Interviewer: How does a binder grip a site that mixes acidic side chains, hydrophobic patches and a strand whose backbone offers hydrogen bonds? That is the problem posed by UPF0102 protein Solca_4112.

The target's sequence is: MATHNDLGKAGEQIAFDHLVKNGYAIIERNWRYQHSEVDLIAQKNNELIFIEVKTRTGNFFGFPEEFVTSRKEKLFGLAADEFIYRSAHTGECRFDIVSITFSTDGKSYQVHHIEDAFFPR

The starting minibinder, 75 residues long, is: MSREEVLEILKEIIEELGYKVEIEDSNTIRILERPDLKDLKKIRRILRDMAKRGLLNYFAVGIKNYPYVRIYFKR

Co-folded model of the target and the binder:
């Protein structure tokens, strides 16, 4: 049975593969700044996309409410601001959630990519 | 240029296109009717130009998860 660490790593790889298959160029993985981190940073169509990857086990039925706390949004925004500053990017950005749900029986998973999932604060 | 001036410029431009605008907070406006593609392209072009001029650092246009359009920017 996979550990918490193993599921998180598997989920991140599934999210990475999903983005690549859908035409995103991956710029960074696990980018950290102070107490904040961004799981994936990608580029597509001159947009810079910051992605939070969520991994869980459970039932595939029903659209789970994806949840980012106000504190998490602020920390996420600080990391994104620094990356944008260092990369000298100007223009359009996007903040997404990629949710990976593994079945409880371990036989399958689903990818739910939520574009424009939140704005940093 | 101040954040208030950026909001006012965006509001005026979008209102000139024929859409009602609400200011949600100091960094976000909401367009109450979804603009057509031509108008959205124009709005994005203006935002990119403002970013090139240093009037704002970056912006995000929220369309998919809303019944309206939200424009977020960071100065």
């Amino acid at each position: 049975m996979a550990t918490h660490n193993d599921l998180g790593k598997a989920g991140e790889q599934i999210a990475f593969d999903h983005l690549v298959k859908n035409g995103y160029a991956i710029i960074e993985r696990n980018w950290r700044y102070q107490h904040s981190e961004v799981d994936l940073i990608a580029q597509k169509n001159n947009e810079l996309i910051f992605i939070e990857v969520k991994t869980r086990t459970g039932n595939f039925f029903g659209f789970p409410e994806e949840f980012v706390t106000s504190r998490k949004e602020k920390l996420f925004g600080l990391a994104a601001d620094e990356f944008i500053y260092r990369s000298a990017h100007t223009g359009e950005c996007r903040f997404d959630i990629v949710s990976i749900t593994f079945s409880t029986d371990g036989k399958s998973y689903q990818v739910h990519h939520i574009e424009d999932a939140f704005f940093p604060r | 240029m101040s954040r208030e001036e950026v909001l006012e410029i965006l509001k005026e431009i979008i209102e000139e296109l024929g859409y009602k605008v609400e200011i949600e907070d100091s960094n976000t406006i909401r367009i109450l009717e979804r603009p057509d593609l031509k108008d959205l392209k124009k709005i994005r072009r203006i935002l990119r130009d403002m970013a090139k001029r240093g009037l704002l650092n970056y912006f995000a246009v929220g369309i998919k998860n809303y019944p309206y359009v939200r424009i977020y920017f960071k100065r």

Designer: The starting binder lays its third strand alongside target Gly91 and Cys93, with aromatic contacts and salt bridges nearby. Every structure and every change in binding here is computed, not measured.

Interviewer: Does tyrosine 68 to phenylalanine make the binder less effective? This fourth-strand residue has no steady target contact.

Designer: Yes, predicted binding is weaker, so the start remains the running best. Phenylalanine finds no lasting partner either, while binder Tyr66 gains contact with target Phe119. The contacts don't explain the loss.

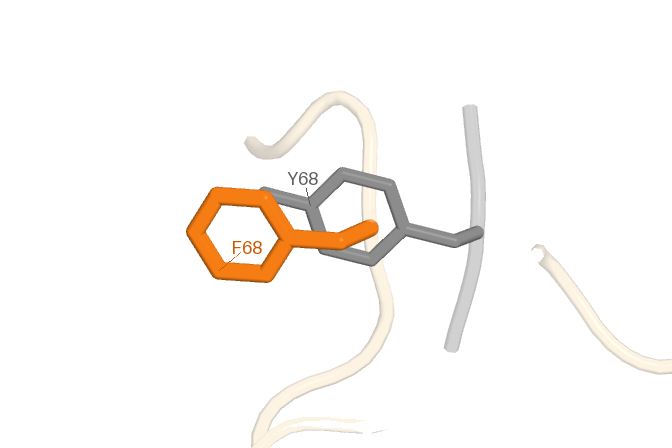
Tyrosine 68 to phenylalanine, with the old side chain gray and the new one orange; target residues, blue in close-ups, are too distant to appear. Dashes in these pictures mark polar contacts in a single prediction; the text follows the consensus of the predictions, so the two can differ.

Interviewer: Binder Arg44, on the second helix, rests against target Glu92 and forms a salt bridge with it. How do you rate arginine 44 to phenylalanine?

Designer: Very harmful, by prediction. The ring lies against target Gly91 and Glu92, but the binder shifts and its Tyr58 loses contacts with target Asp81, Ile84 and Cys93. Packing probably cannot replace the charge pair.

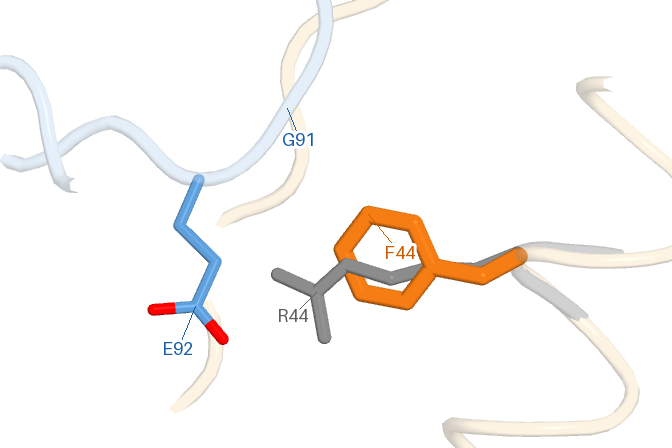
Arginine 44 to phenylalanine beside target Gly91 and Glu92, with the old binder overlaid on the new pose.

Interviewer: In the third strand, binder Phe59 makes backbone hydrogen bonds with target Gly91 and Cys93 and leans on Gly91 and Glu92. Is phenylalanine 59 to proline going to bind worse?

Designer: Yes, far worse in the prediction, with no reliable placement on the target. Proline lacks a backbone NH and restricts the chain, which probably disrupts strand pairing.

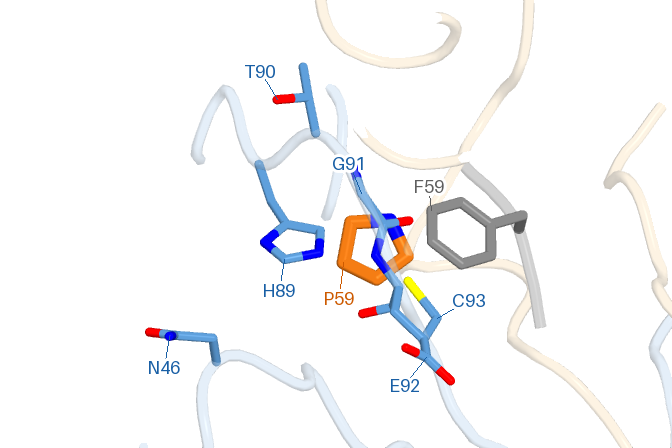
Phenylalanine 59 to proline, overlaid on the earlier pose near target Gly91, Glu92 and Cys93.

Interviewer: On that strand, binder Asn57 only grazes target Ile84, His89, Thr90 and Gly91. Does asparagine 57 to glutamine retain, exceed or fall short of the running best's binding?

Designer: It is predicted to exceed it, and becomes the running best. Gln57 hydrogen-bonds to the backbone of target His89, and its own backbone pairs with Gly91. The extra methylene probably lets the amide reach the loop.

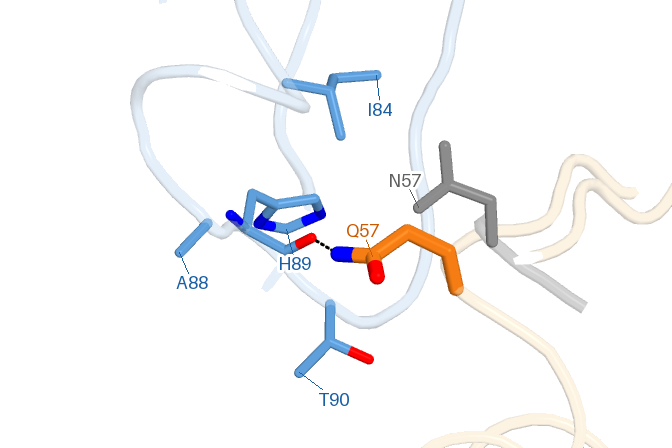
Asparagine 57 to glutamine near target Ile84, His89 and Thr90.

Interviewer: With those bonds to target His89 and Gly91 in place, how does glutamine 57 to tyrosine compare?

Designer: Modelled binding is much weaker. Tyrosine meets target Ile84 and bonds to the backbone of Tyr85, but both earlier bonds vanish, as does a contact between binder Tyr68 and target Phe119. The bulky ring seems a poor fit for the loop.

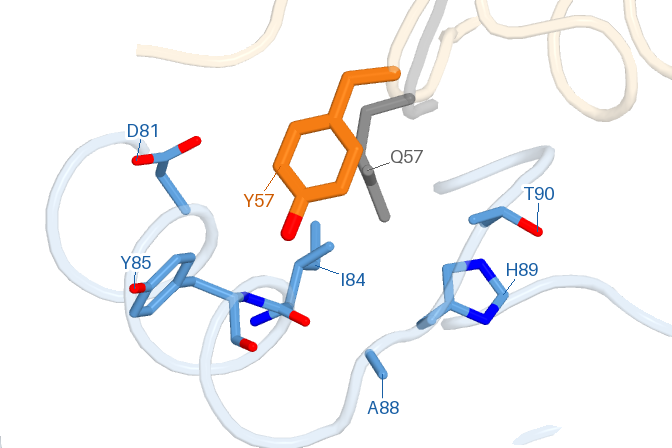
Glutamine 57 to tyrosine near target Ile84, Tyr85 and His89.

Interviewer: Binder Leu56, in the preceding loop, has no persistent target contact. Does leucine 56 to serine make binding less effective?

Designer: Yes, far less, as computed. Serine has no steady contact either, yet binder Gln57 and Tyr72 lose their bonds to target His89 and Pro120, and binder Arg75 loses its salt bridge to Asp81. Leucine may support the binder's own shape.

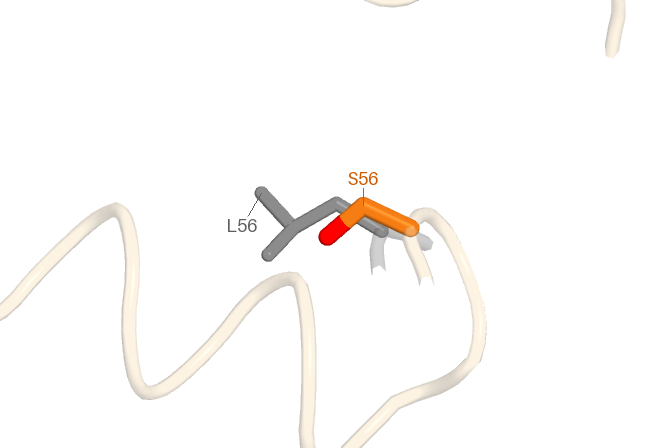
Leucine 56 to serine, with no target residue near enough to show.

Interviewer: Binder Ala60, in the third strand, just brushes target Cys93. Rate alanine 60 to leucine.

Designer: Beneficial, the prediction says, and it joins Gln57 in the running best. Leucine nestles against target Cys93, Phe95 and Phe119, probably covering a hydrophobic patch that alanine is too small to fill.

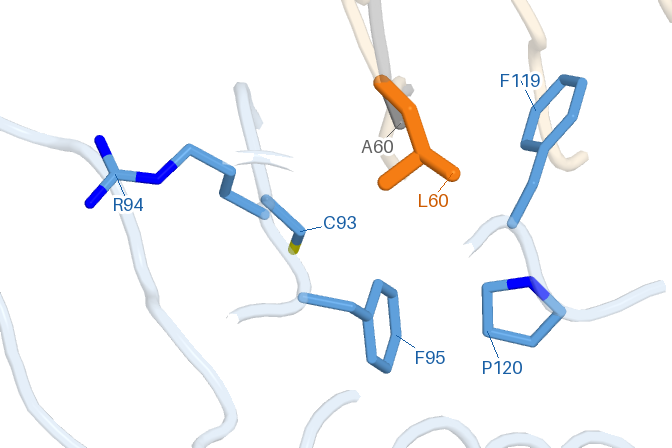
Alanine 60 to leucine among target Cys93, Phe95 and Phe119.

Interviewer: Further along, binder Gly62 scarcely reaches target Asp116. Will glycine 62 to histidine bind worse?

Designer: No, predicted binding is about equal, and glycine stays. Histidine hydrogen-bonds to target Asp116 and touches both it and Phe119. The cost of burying polar groups may cancel the benefit.

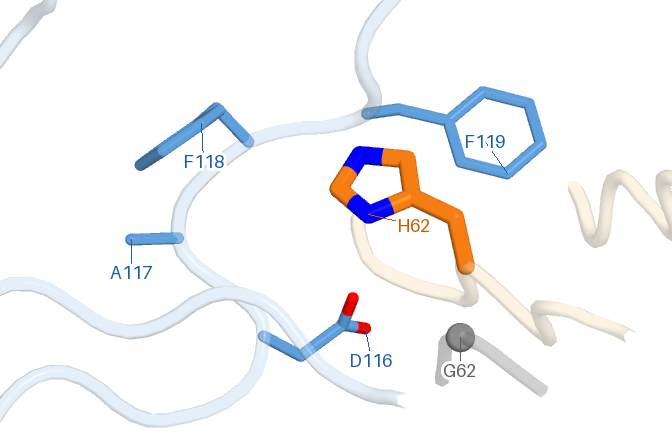
Glycine 62 to histidine near target Asp116 and Phe119.

Interviewer: Binder Phe59 still pairs with target Gly91 and Cys93. Does phenylalanine 59 to valine match, exceed or fall short of the running best?

Designer: Its computed binding falls short. Valine touches target Ile84 and Cys93 in a shifted pose, without the backbone pairing. Binder Glu24 gains a salt bridge to target Arg121, but binder Arg30 brings a like charge close. Although valine suits strands, the ring may be needed to position this one.

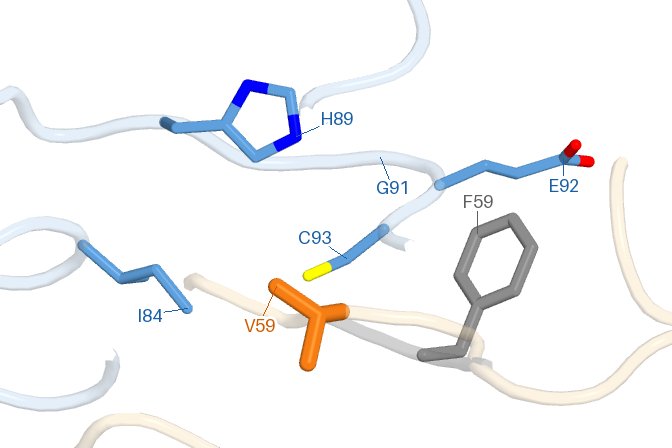
Phenylalanine 59 to valine near target Ile84, Gly91 and Cys93.

Interviewer: That ring also rests on target Gly91 and Glu92. How does phenylalanine 59 to leucine compare with the running best?

Designer: It is expected to bind much more weakly. Leucine keeps the backbone bond to target Gly91 but not Cys93, the binder moves, and its Gln57 loses both bonds. Hydrophobicity alone apparently cannot replace the flat ring.

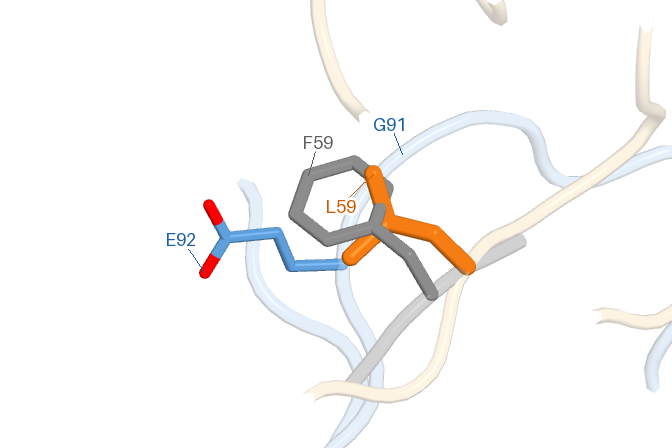
Phenylalanine 59 to leucine beside target Gly91 and Glu92.

Interviewer: Binder Lys64, in a loop, skims target Ile114 and Asp116. Does lysine 64 to phenylalanine make the binder less effective?

Designer: No, about equally effective as modelled, so lysine stays. Phe64 makes a backbone hydrogen bond to target Asp116 and lies against Ala117, Phe118 and Phe119. Why these contacts bring no gain is unclear.

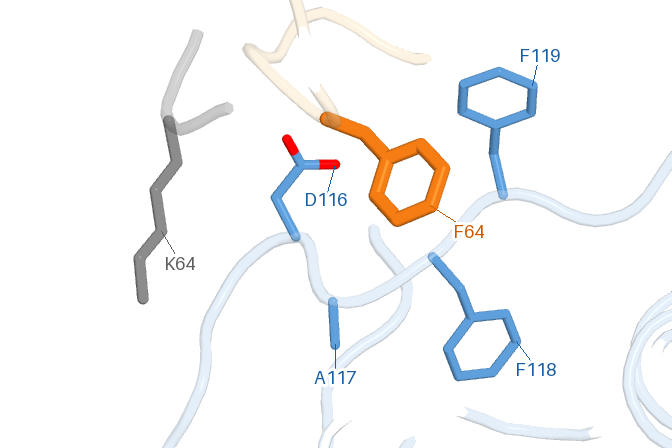
Lysine 64 to phenylalanine near target Asp116 through Phe119, with the old binder overlaid on the new pose.

Interviewer: On the fourth strand, binder Arg70 bonds to the backbone of target Phe119 and Pro120 and leans on Phe119. How do you rate arginine 70 to glutamate?

Designer: Harmful to predicted binding. Glutamate still touches target Phe119, but those bonds disappear, along with binder Tyr72's bond to Pro120. Unlike arginine, glutamate cannot donate hydrogen bonds to backbone carbonyls, which probably matters here.

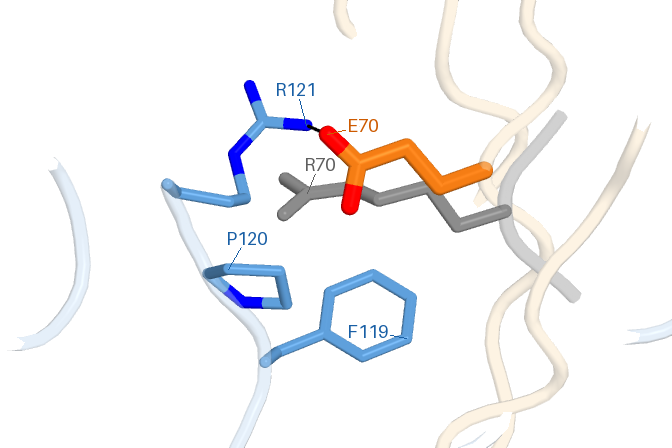
Arginine 70 to glutamate near target Phe119, Pro120 and Arg121.

Interviewer: Binder Tyr58, in the third strand, hydrogen-bonds to target Asp81 and sits against Ile84 and Cys93. Is tyrosine 58 to aspartate going to bind worse?

Designer: Yes, far worse by prediction. The binder repositions, with aspartate touching target Ile84, His89 and Thr90 and bonding to His89 and the Glu92 backbone. A short acid probably suits neither the hydrophobic surface nor the nearby target Asp81.

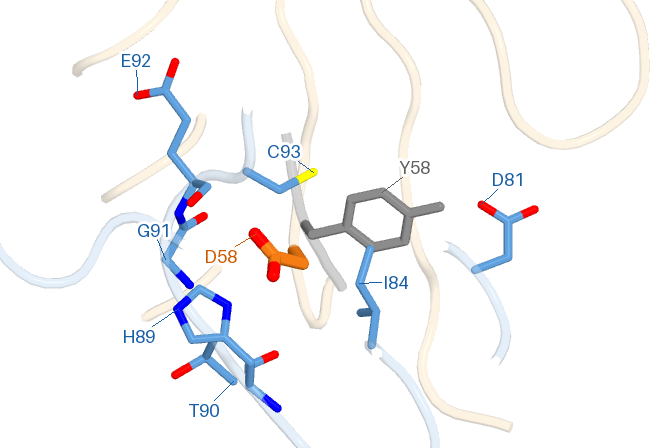
Tyrosine 58 to aspartate near target Asp81, Ile84, His89 and Glu92.

Interviewer: Binder Gln57 holds the backbone of target His89 and Gly91. How does glutamine 57 to methionine compare?

Designer: Computed binding is much weaker. Pairing with target Gly91 survives, but the His89 bond goes, and binder Arg70 and Tyr72 lose bonds to target Pro120 despite added packing nearby. Methionine has similar reach, suggesting that glutamine's amide is what counts.

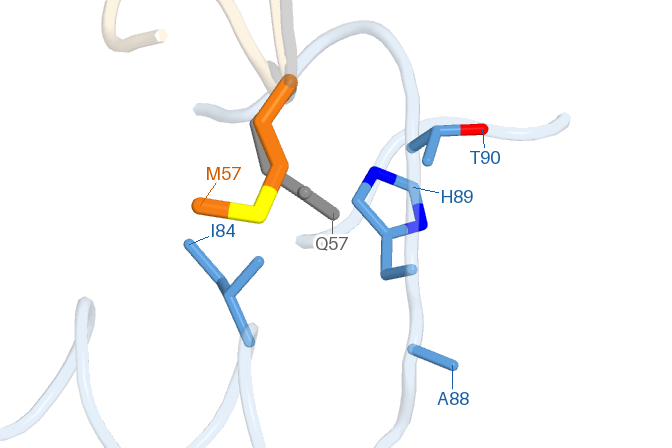
Glutamine 57 to methionine near target Ile84, His89 and Thr90.

Interviewer: Binder Arg44 still bridges to target Glu92. Does arginine 44 to alanine retain, exceed or fall short of the running best's binding?

Designer: It is predicted to fall far short. Alanine hardly reaches target Glu92. Since small and large neutral replacements both do badly, the salt bridge is probably important.

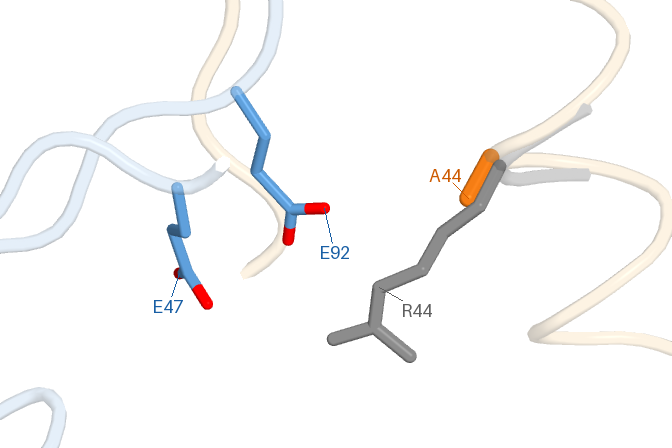
Arginine 44 to alanine near target Glu47 and Glu92.

Interviewer: In the running best, binder Tyr68 hydrogen-bonds to target Asp116 and rests on Phe119. Does tyrosine 68 to phenylalanine make the binder less effective at this step?

Designer: No, it is predicted to be more effective, and it is kept. The ring stays on target Phe119, while the Asp116 bond and binder Arg70's bond to Pro120 go. The contacts don't fully explain the gain. Perhaps shedding the hydroxyl helps only once the ring sits against the target, where burying it has a cost.

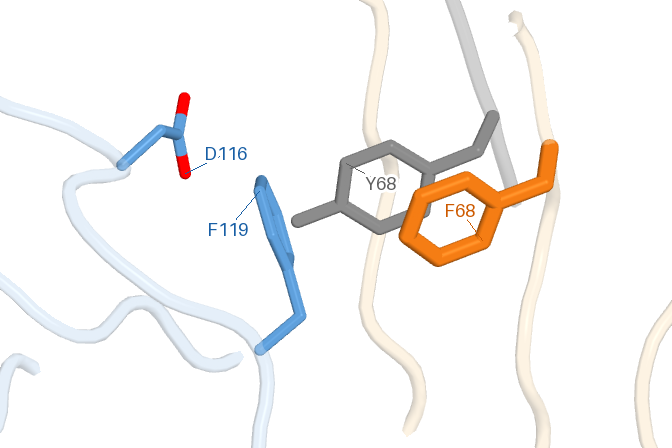
Tyrosine 68 to phenylalanine beside target Asp116 and Phe119.

Interviewer: Which design is best overall?

Designer: The one combining asparagine 57 to glutamine, alanine 60 to leucine and tyrosine 68 to phenylalanine. Its predicted binding is far better than the start's, and its interface is modelled with confidence.

Its sequence is: MSREEVLEILKEIIEELGYKVEIEDSNTIRILERPDLKDLKKIRRILRDMAKRGLLQYFLVGIKNYPFVRIYFKR

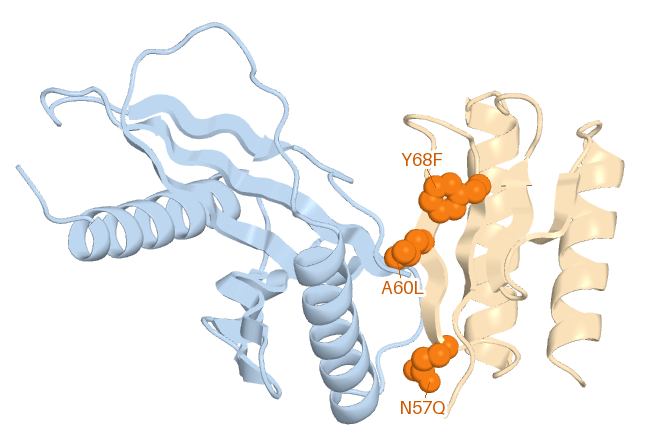
The final complex, with the target pale blue, the binder pale orange and the changed side chains as orange spheres.

Interviewer: So what does this target want from a binder?

Designer: The predictions favor a binder strand paired with target Gly91 and Cys93. Along it, they favor glutamine's long amide at 57 for the target's His89 backbone, tyrosine at 58 for Asp81 and Ile84, phenylalanine at 59 over Gly91 and Glu92, and leucine at 60 for Cys93, Phe95 and Phe119.

Around that strand, they favor binder Arg44 opposite target Glu92, binder Arg70 as a donor to the target's backbone, and binder Leu56, probably as internal support. Phenylalanine at binder position 68 helps in the design carrying Gln57 and Leu60 but hurts in the start, so a mutation's value depends on its background.

Extra contacts at binder positions 62 and 64 bring no clear predicted gain. The changes to avoid are proline or smaller aliphatic residues at 59, acids at 58 or 70, serine at 56, and losing the amide at 57 or the positive charge at 44.